Student: The target is a bacterial DUF3343 domain-containing protein: MPAATDRPAPTGSLLLLFETTHAAMEAEEQIINSGFWCDVVPRPPEVAAALCGLAIEINTADREDVSGILAKAGIEFEPYPRKGEGDA

The starting binder is a nanobody: DVQLVESGGGVVQPGGSLRLSCVASGYTSGITSIGWYRQAPGKEREKVAHIFIDGTITYADSAKGRFTISRDESKNTVYLQMNSLRPEDTAAYYCRAFIPYERVEYWGQGTLVTVSS

The predicted pose of the binder on its target:
Amino acid sequence: MPAATDRPAPTGSLLLLFETTHAAMEAEEQIINSGFWCDVVPRPPEVAAALCGLAIEINTADREDVSGILAKAGIEFEPYPRKGEGDA
Amino acid sequence: DVQLVESGGGVVQPGGSLRLSCVASGYTSGITSIGWYRQAPGKEREKVAHIFIDGTITYADSAKGRFTISRDESKNTVYLQMNSLRPEDTAAYYCRAFIPYERVEYWGQGTLVTVSS
């Protein structure tokens, strides 16, 4: 009988940045269809340059699998590590 | 709406074996992948193995050749057979299920595996 009732620690999250909205939406579709969680979020305000206004959030633990999915689909992205975003 | 319950964790000596179970209940028909992850104290959670609805299975390098993931869809259960266990396998092991329709993943409470002499 497990005695551990704590919720798992929040997973760290990683943002994926894209040049175009089309690339971001295509990436979301590929990630979800491949069986991984993601969320469409606004691009962080400190990254306001030439990238599109959407980013894709994923679990950091899924970084390798998601990177492979997007590379296979020919979708370029820039990873952007995220800190202190948990609910705690 | 989905509950995942892991079991099978415990304390074993190096070289030993354990079989973890993850039982899914509730609204499970939308699940497209189930995976095992683990998190050792002070480390980030990492992938161990995934099984997908199309039958594809992937393993982290650290698990290849020692761990086997399998699924019994009639029981909504996923197993992780862990052989040749090493002290670095000590961690809390979590089952995760993903439902694309809900855009949600579900996690179990975890089961603790300790490998020590």
């Amino acid at each position: 009988m497990p005695a551990a009732t704590d919720r798992p620690a929040p997973t760290g999250s990683l943002l994926l940045l894209f040049e175009t909205t089309h690339a971001a939406m295509e990436a979301e579709e590929q990630i979800i269809n491949s069986g991984f969680w993601c969320d469409v979020v606004p691009r962080p305000p400190e990254v306001a340059a030439a990238l599109c206004g959407l980013a894709i959030e994923i679990n950091t633990a899924d970084r390798e699998d998601v990177s492979g999915i997007l590379a296979k689909a020919g979708i370029e992205f820039e990873p952007y590590p995220r800190k202190g975003e948990g609910d705690a | 709406d989905v509950q995942l319950v892991e079991s099978g964790g415990g304390v074993v000596q190096p070289g030993g074996s354990l079989r973890l179970s993850c039982v899914a209940s509730g609204y499970t028909s939308g699940i497209t992948s189930i995976g095992w992850y683990r998190q050792a104290p002070g480390k980030e959670r990492e992938k161990v193995a995934h099984i997908f609805i199309d039958g594809t299975i992937t393993y982290a390098d650290s698990a290849k050749g020692r761990f086997t993931i399998s699924r019994d869809e009639s029981k909504n259960t996923v197993y992780l057979q862990m052989n040749s266990l090493r002290p670095e396998d000590t961690a809390a092991y979590y089952c995760r299920a993903f439902i694309p329709y809900e855009r949600v993943e579900y996690w179990g409470q975890g089961t603790l595996v300790t490998v020590s002499s």

How does it sit?

Tutor: Every structure and outcome here is computed, not measured, and numbering is sequential along each chain, not an antibody scheme. The nanobody's CDR3 residue Phe98 rests on target Ile32, Gly35, Phe36 and Trp37. Binder Ser33 and Arg96 hydrogen-bond to the Gly35 backbone, while CDR2's His50 and Phe52 lean on Phe36. Salt bridges join binder Arg103, Arg96 and Lys47 to target Glu28, Asp62 and Asp65, respectively.

Student: What does Ser33→Gly/Arg103→Phe/Val104→Ile do to the nanobody?

Tutor: It underperforms in silico, with no reliable pose. Glycine lacks the hydroxyl to bond with target Gly35, and phenylalanine cannot pair with target Glu28. Either loss could matter; Val104 has no steady contact to lose.

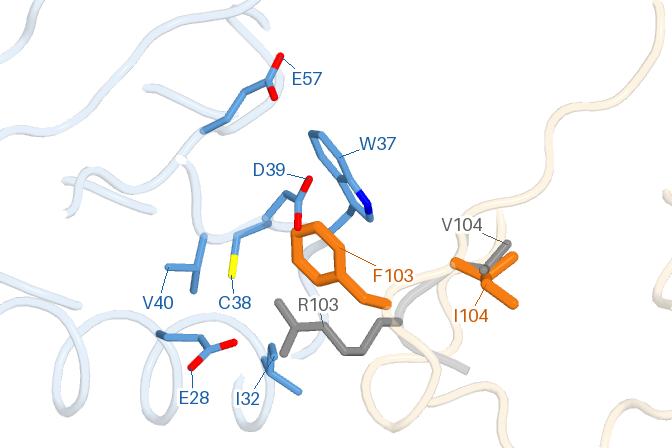
Arg103→Phe/Val104→Ile overlaid on the earlier pose near target Glu28, Ile32 and Trp37, with old side chains gray, new ones orange and target residues blue. Throughout, dashed lines are the polar contacts of just the one model drawn; only those that persist from model to model count as bonds in the text.

Student: And Phe98→Trp/Pro100→Val/Glu105→Leu?

Tutor: This is predicted to be deleterious, and the placement becomes uncertain. Tryptophan may be too bulky for Phe98's spot, and leucine cannot make Glu105's hydrogen bond to target Asn59. Pro100 only grazes target Ile32.

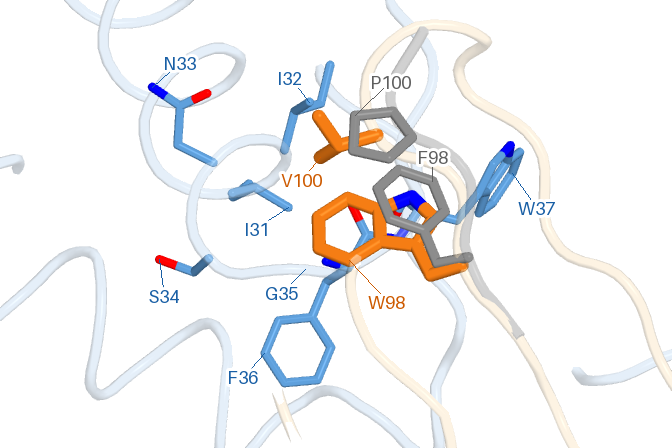
Phe98→Trp/Pro100→Val overlaid on the earlier pose beside target Ile32, Gly35, Phe36 and Trp37.

Student: How does Pro100→Ala/Val104→Arg fare?

Tutor: It outperforms the start in silico and becomes the incumbent, the design later rounds build on. Ala100 still just brushes target Ile32, and Arg104 newly grazes target Trp37. The pose shifts, and binder Arg96 loses its salt bridge to target Asp62. These contacts don't explain the gain.

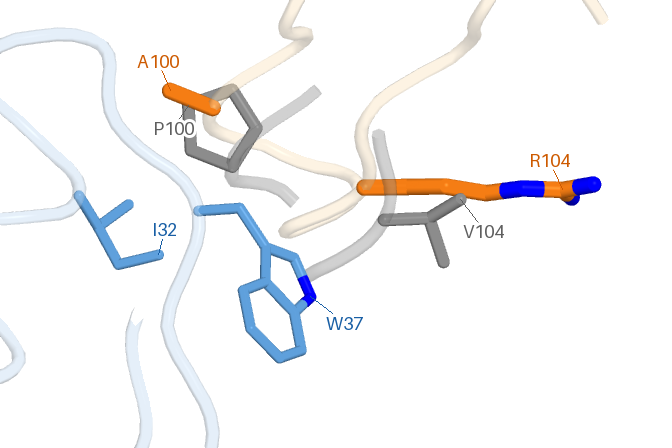
Pro100→Ala/Val104→Arg with target Ile32 and Trp37.

Student: What about Thr56→Pro/Arg103→Lys/Glu105→Gln?

Tutor: The variant underperforms the incumbent in silico. Lys103 keeps the contacts with target Glu28 and Ile32. Gln105 keeps those with target Trp37 and Asn59, while removing a negative charge near target Asp62. Position 56 makes no steady contact. As the pose shifts, binder His50 gains a hydrogen bond to target Gly35, and binder Phe52 moves from target Phe36 to Gly35. That lost aromatic contact may contribute, but the cause is unclear.

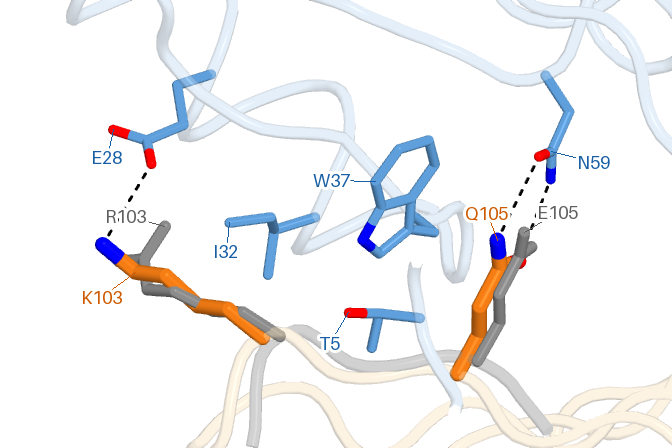
Arg103→Lys/Glu105→Gln with target Glu28, Ile32, Trp37 and Asn59.

Student: Arg96→Gln/Phe98→Pro?

Tutor: That pair is predicted to be strongly deleterious, leaving no dependable pose. It replaces the arginine bonded to target Gly35 and the ring covering the patch from target Ile32 to Trp37. Proline has little reach and also constrains the loop.

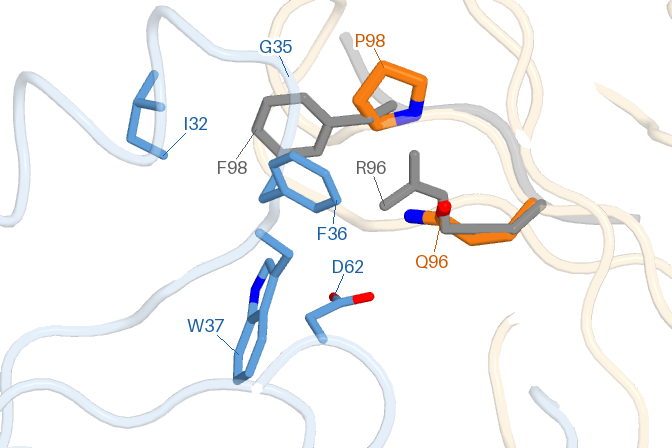
Arg96→Gln/Phe98→Pro overlaid on the earlier pose near target Gly35, Trp37 and Asp62.

Student: What happens with Ser33→Leu/Phe52→Tyr/Phe98→Pro?

Tutor: It underperforms badly in silico and cannot be placed with confidence. Besides the loss of Phe98's ring, leucine removes the hydroxyl facing target Gly35, and tyrosine adds one to the ring lying against target Phe36.

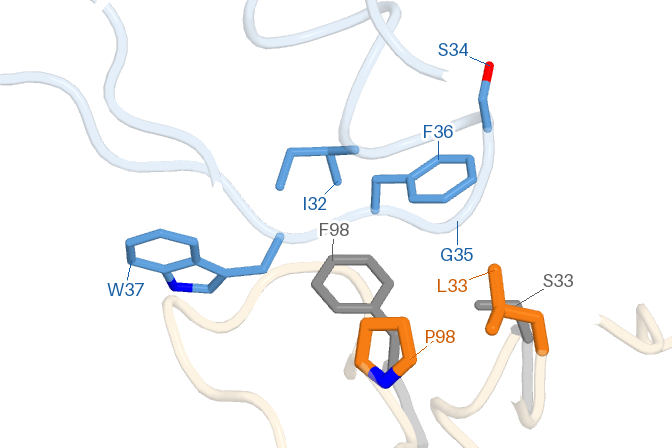
Ser33→Leu/Phe98→Pro overlaid on the earlier pose by target Ile32, Gly35 and Phe36.

Student: And Ser33→Thr/Phe52→Val/Phe98→Pro?

Tutor: Again the prediction is strongly deleterious, without a trustworthy pose. Threonine retains a hydroxyl for target Gly35, while valine shortens the side chain facing target Phe36. Pro98, shared with the previous two rounds, is the common suspect.

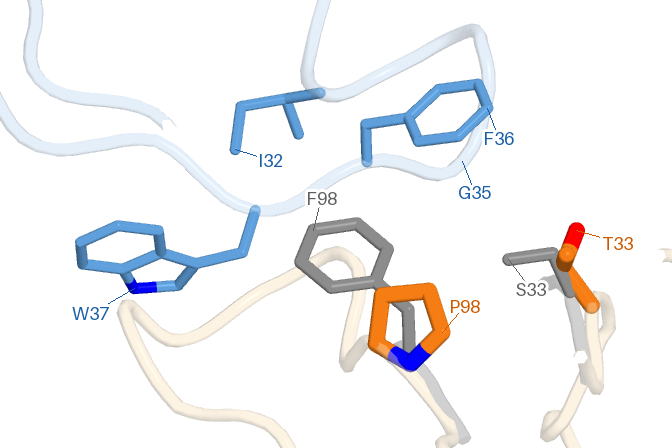
Ser33→Thr/Phe98→Pro overlaid on the earlier pose next to target Ile32, Gly35 and Trp37.

Student: How about Arg96→Val/Phe98→Met/Ala100→Tyr?

Tutor: It underperforms by a wide margin in silico, and no clear pose emerges. Valine's side chain cannot hydrogen-bond to target Gly35, methionine is greasy but lacks phenylalanine's flat face, and tyrosine adds bulk near target Ile32.

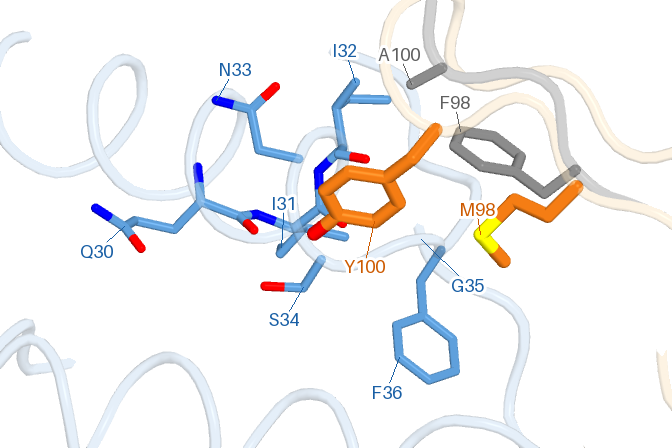
Phe98→Met/Ala100→Tyr overlaid on the earlier pose near target Ile32, Gly35 and Phe36.

Student: What does His50→Tyr/Arg103→Ser give?

Tutor: A change predicted to be highly deleterious, with the docking left uncertain. Serine offers neither charge for target Glu28 nor length to lie along target Ile32. Tyrosine may also crowd His50's place against target Phe36.

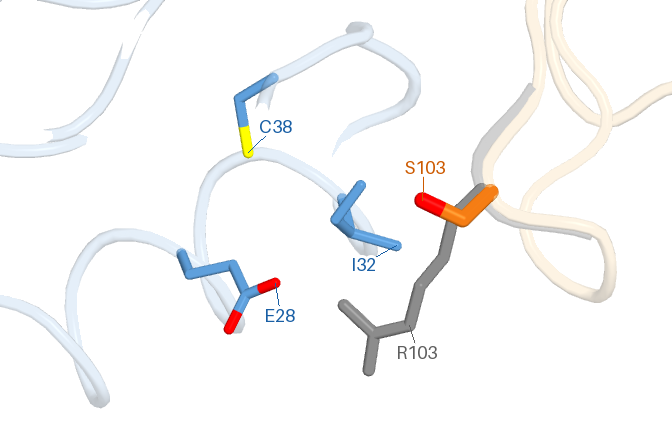
Arg103→Ser overlaid on the earlier pose with target Glu28 and Ile32.

Student: And Arg103→Ile/Arg104→Phe?

Tutor: In silico it underperforms severely, with no convincing pose. Both CDR3 positions lose their positive charge. Arg104 only skims target Trp37, so losing Arg103's salt bridge to target Glu28 seems the likelier problem.

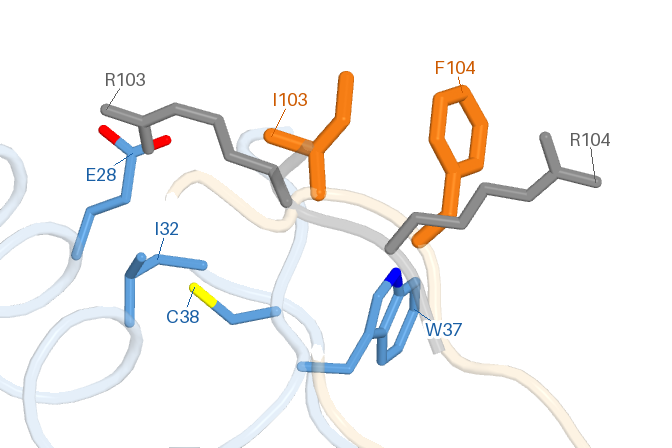
Arg103→Ile/Arg104→Phe overlaid on the earlier pose near target Glu28, Ile32 and Trp37.

Student: What about Ala100→Phe/Glu105→Gln?

Tutor: The combination is predicted to be strongly deleterious and yields no reliable pose. Gln105 preserved the contacts with target Trp37 and Asn59 in round four, so suspicion falls on the large ring at 100, which may not fit beside target Ile32.

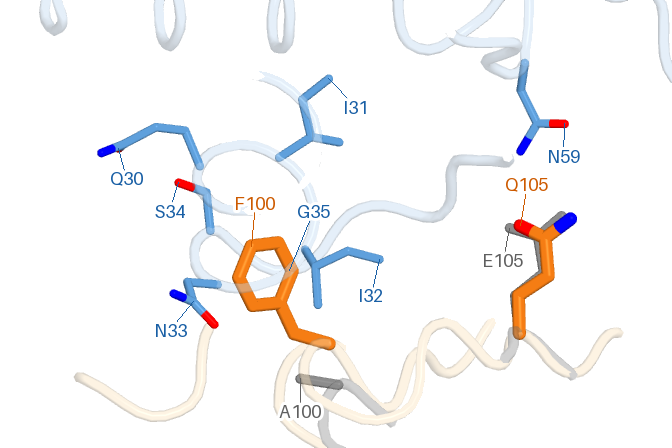
Ala100→Phe/Glu105→Gln overlaid on the earlier pose by target Ile32 and Asn59.

Student: Phe52→Tyr/Phe98→Ser/Ala100→Leu?

Tutor: It greatly underperforms in silico, and its position is unresolved. Small, polar serine is a poor substitute for Phe98 on a largely hydrophobic patch. Tyrosine beside target Phe36 and leucine near target Ile32 may add to the cost.

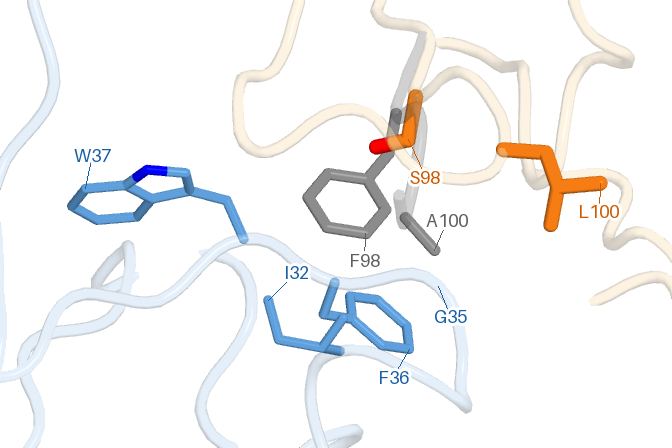
Phe98→Ser/Ala100→Leu overlaid on the earlier pose against target Ile32, Phe36 and Trp37.

Student: How does His50→Lys/Ala100→Val do?

Tutor: This too is predicted to be very deleterious, with no credible pose. A flexible, charged chain replaces the ring resting on target Phe36, and a branched side chain replaces alanine near target Ile32. Their effects cannot be separated.

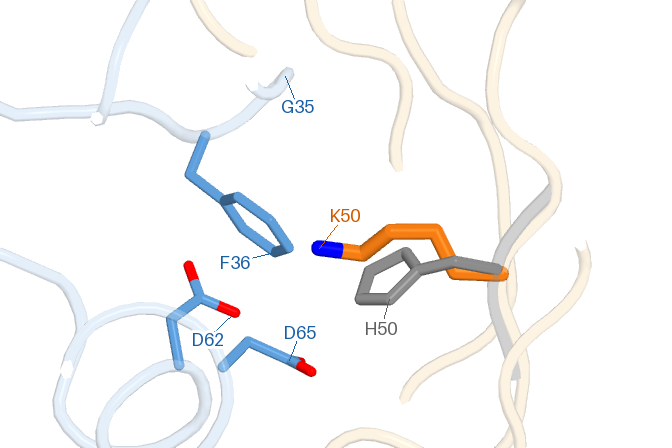
His50→Lys overlaid on the earlier pose among target Gly35, Phe36, Asp62 and Asp65.

Student: And Thr32→Gln/Arg96→Tyr/Arg103→Phe?

Tutor: It underperforms heavily in silico, lacking a dependable placement. The arginines that engage target Gly35 and Glu28 become uncharged rings, probably a poor match for this acidic neighborhood. Binder Thr32, which touches target Gly35, also grows longer.

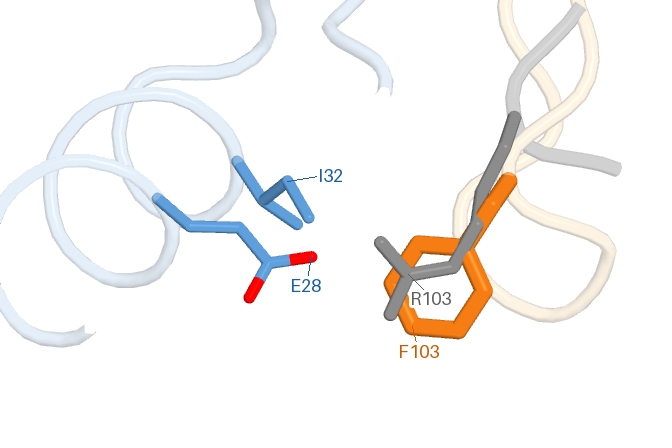
Arg103→Phe with target Glu28 and Ile32.

Student: What comes of Phe52→Met/Phe98→Leu/Glu105→Val?

Tutor: The predicted effect is strongly deleterious, and the pose is again uncertain. Both rings contacting target Phe36 give way to nonaromatic chains, and valine cannot hydrogen-bond to target Asn59. Hydrophobicity alone may not suffice at 98.

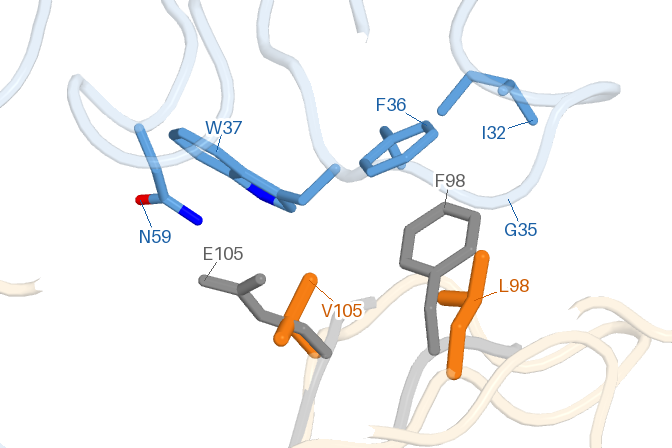
Phe98→Leu/Glu105→Val overlaid on the earlier pose near target Phe36, Trp37 and Asn59.

Student: Ser33→Ala/Phe52→Tyr/Ala100→Val?

Tutor: Even these modest mutations underperform sharply in silico, with no firm pose. Alanine removes the hydroxyl bonded to target Gly35. Tyr52 and Val100 have each appeared in other losing variants, so the blame is uncertain.

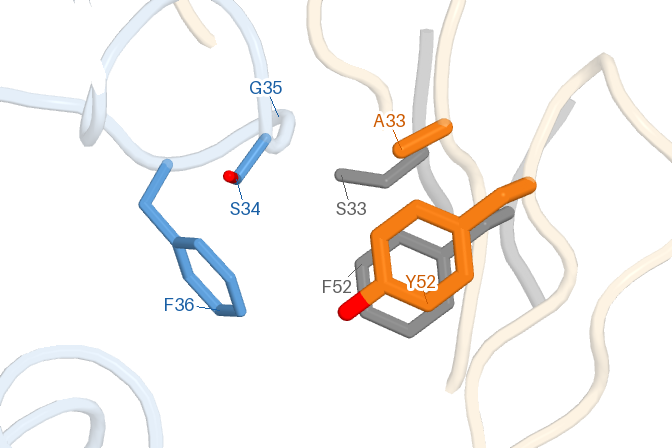
Ser33→Ala/Phe52→Tyr with target Ser34, Gly35 and Phe36.

Student: What about Phe52→Leu/Arg103→Lys/Glu105→Gln?

Tutor: This is predicted to be beneficial and becomes the incumbent. Leu52 rests on target Ser34 instead of Phe36. Lys103 holds target Glu28 and Ile32 and adds a backbone hydrogen bond to target Trp37. Gln105 keeps Trp37 and Asn59 on the target without the like charge near Asp62. In the shifted pose, binder Glu44 pairs with target Arg63, and binder His50 touches and hydrogen-bonds to target Gly35.

Round four also had Lys103 and Gln105, but with Phe52 and Pro56, so the pair's value seems to depend on context. Perhaps the smaller leucine lets the nanobody settle better.

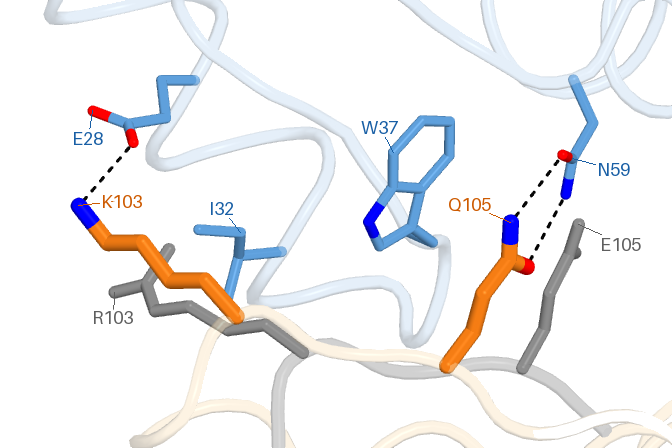
Arg103→Lys/Glu105→Gln with target Glu28, Ile32, Trp37 and Asn59.

Student: And His50→Ser/Leu52→Pro/Phe98→Pro?

Tutor: It underperforms the new incumbent greatly in silico. None of the replacements touches the target steadily. The nanobody shifts, its Ser33 losing target Gly35 and its Tyr37 losing the hydrogen bond to target Asp62. New contacts, such as binder Tyr101 on target Gly35 and binder Arg96 on target Ala61, apparently cannot make up for the central packing.

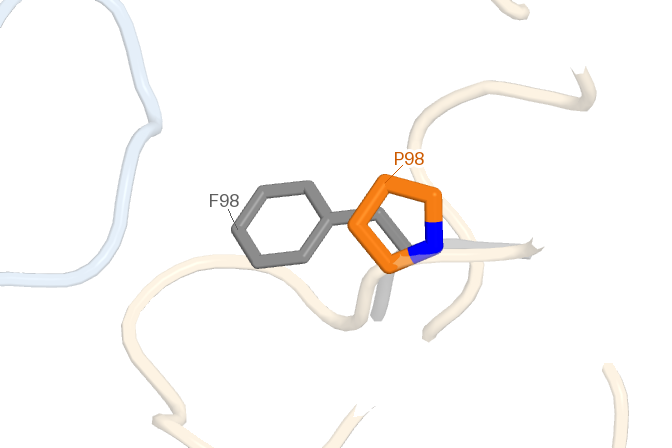
Phe98→Pro with the old binder overlaid on the new pose and no target residue close enough to draw.

Student: How does Leu52→Val/Ile53→Asn/Thr56→Pro fare?

Tutor: It outperforms the incumbent in silico and is carried forward. Val52 only grazes target Ser34 and Gly35, positions 53 and 56 make no steady contact before or after, and binder Arg96 loses its hydrogen bond to target Gly35. The contacts don't account for the improvement; a change in CDR2's shape is one possibility.

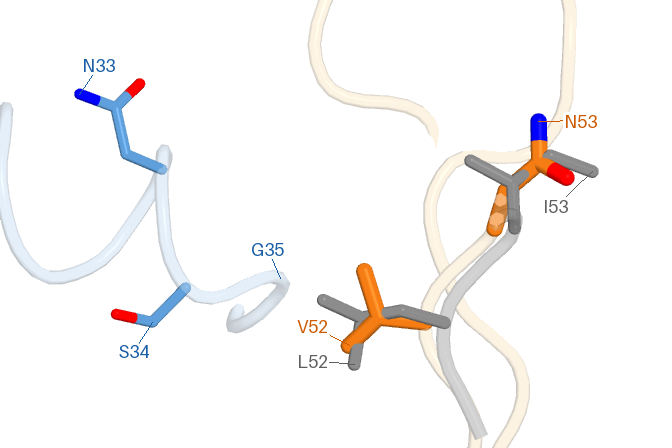
Leu52→Val/Ile53→Asn near target Asn33, Ser34 and Gly35.

Student: Which design is best overall?

Tutor: That last one, which far outperforms the start in silico and has a confidently predicted interface. It carries Phe52→Val/Ile53→Asn/Thr56→Pro/Pro100→Ala/Arg103→Lys/Val104→Arg/Glu105→Gln, giving: DVQLVESGGGVVQPGGSLRLSCVASGYTSGITSIGWYRQAPGKEREKVAHIVNDGPITYADSAKGRFTISRDESKNTVYLQMNSLRPEDTAAYYCRAFIAYEKRQYWGQGTLVTVSS

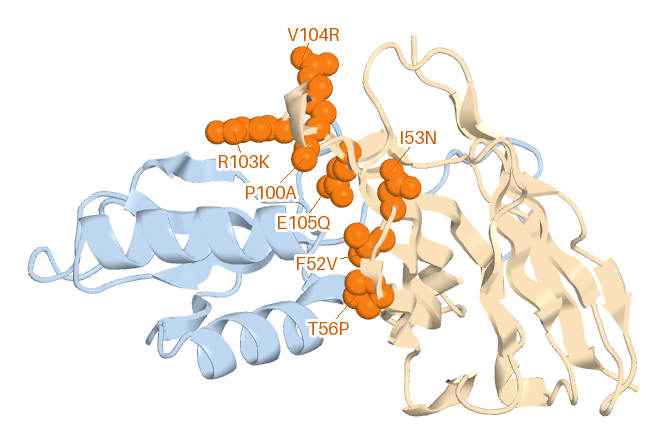
The whole final complex, with the target pale blue, the binder pale orange and side chains differing from the start as orange spheres.

Student: So what does this target want from a binder?

Tutor: The predictions favor phenylalanine at binder position 98, spread over target Ile32, Gly35, Phe36 and Trp37. They favor binder Ser33 and His50 hydrogen-bonding to the Gly35 backbone, with the histidine also lying against Phe36.

Around that center, they favor complementary charges: binder Lys103 with target Glu28, Lys47 with Asp65, Glu44 with Arg63, and Arg96 with Asp62, a bridge present again in the final design. Binder Tyr37 also hydrogen-bonds to Asp62, while a polar residue at 105, finally glutamine, serves target Asn59 and Trp37. Position 52 can be a small aliphatic residue.

The predictions disfavor replacing Phe98, Ser33 or His50, removing the positive charge at 96 or 103, putting a hydrophobic residue at 105, or going larger at 100. Since every round combines mutations, these preferences are inferred from patterns, and none is established for a single position.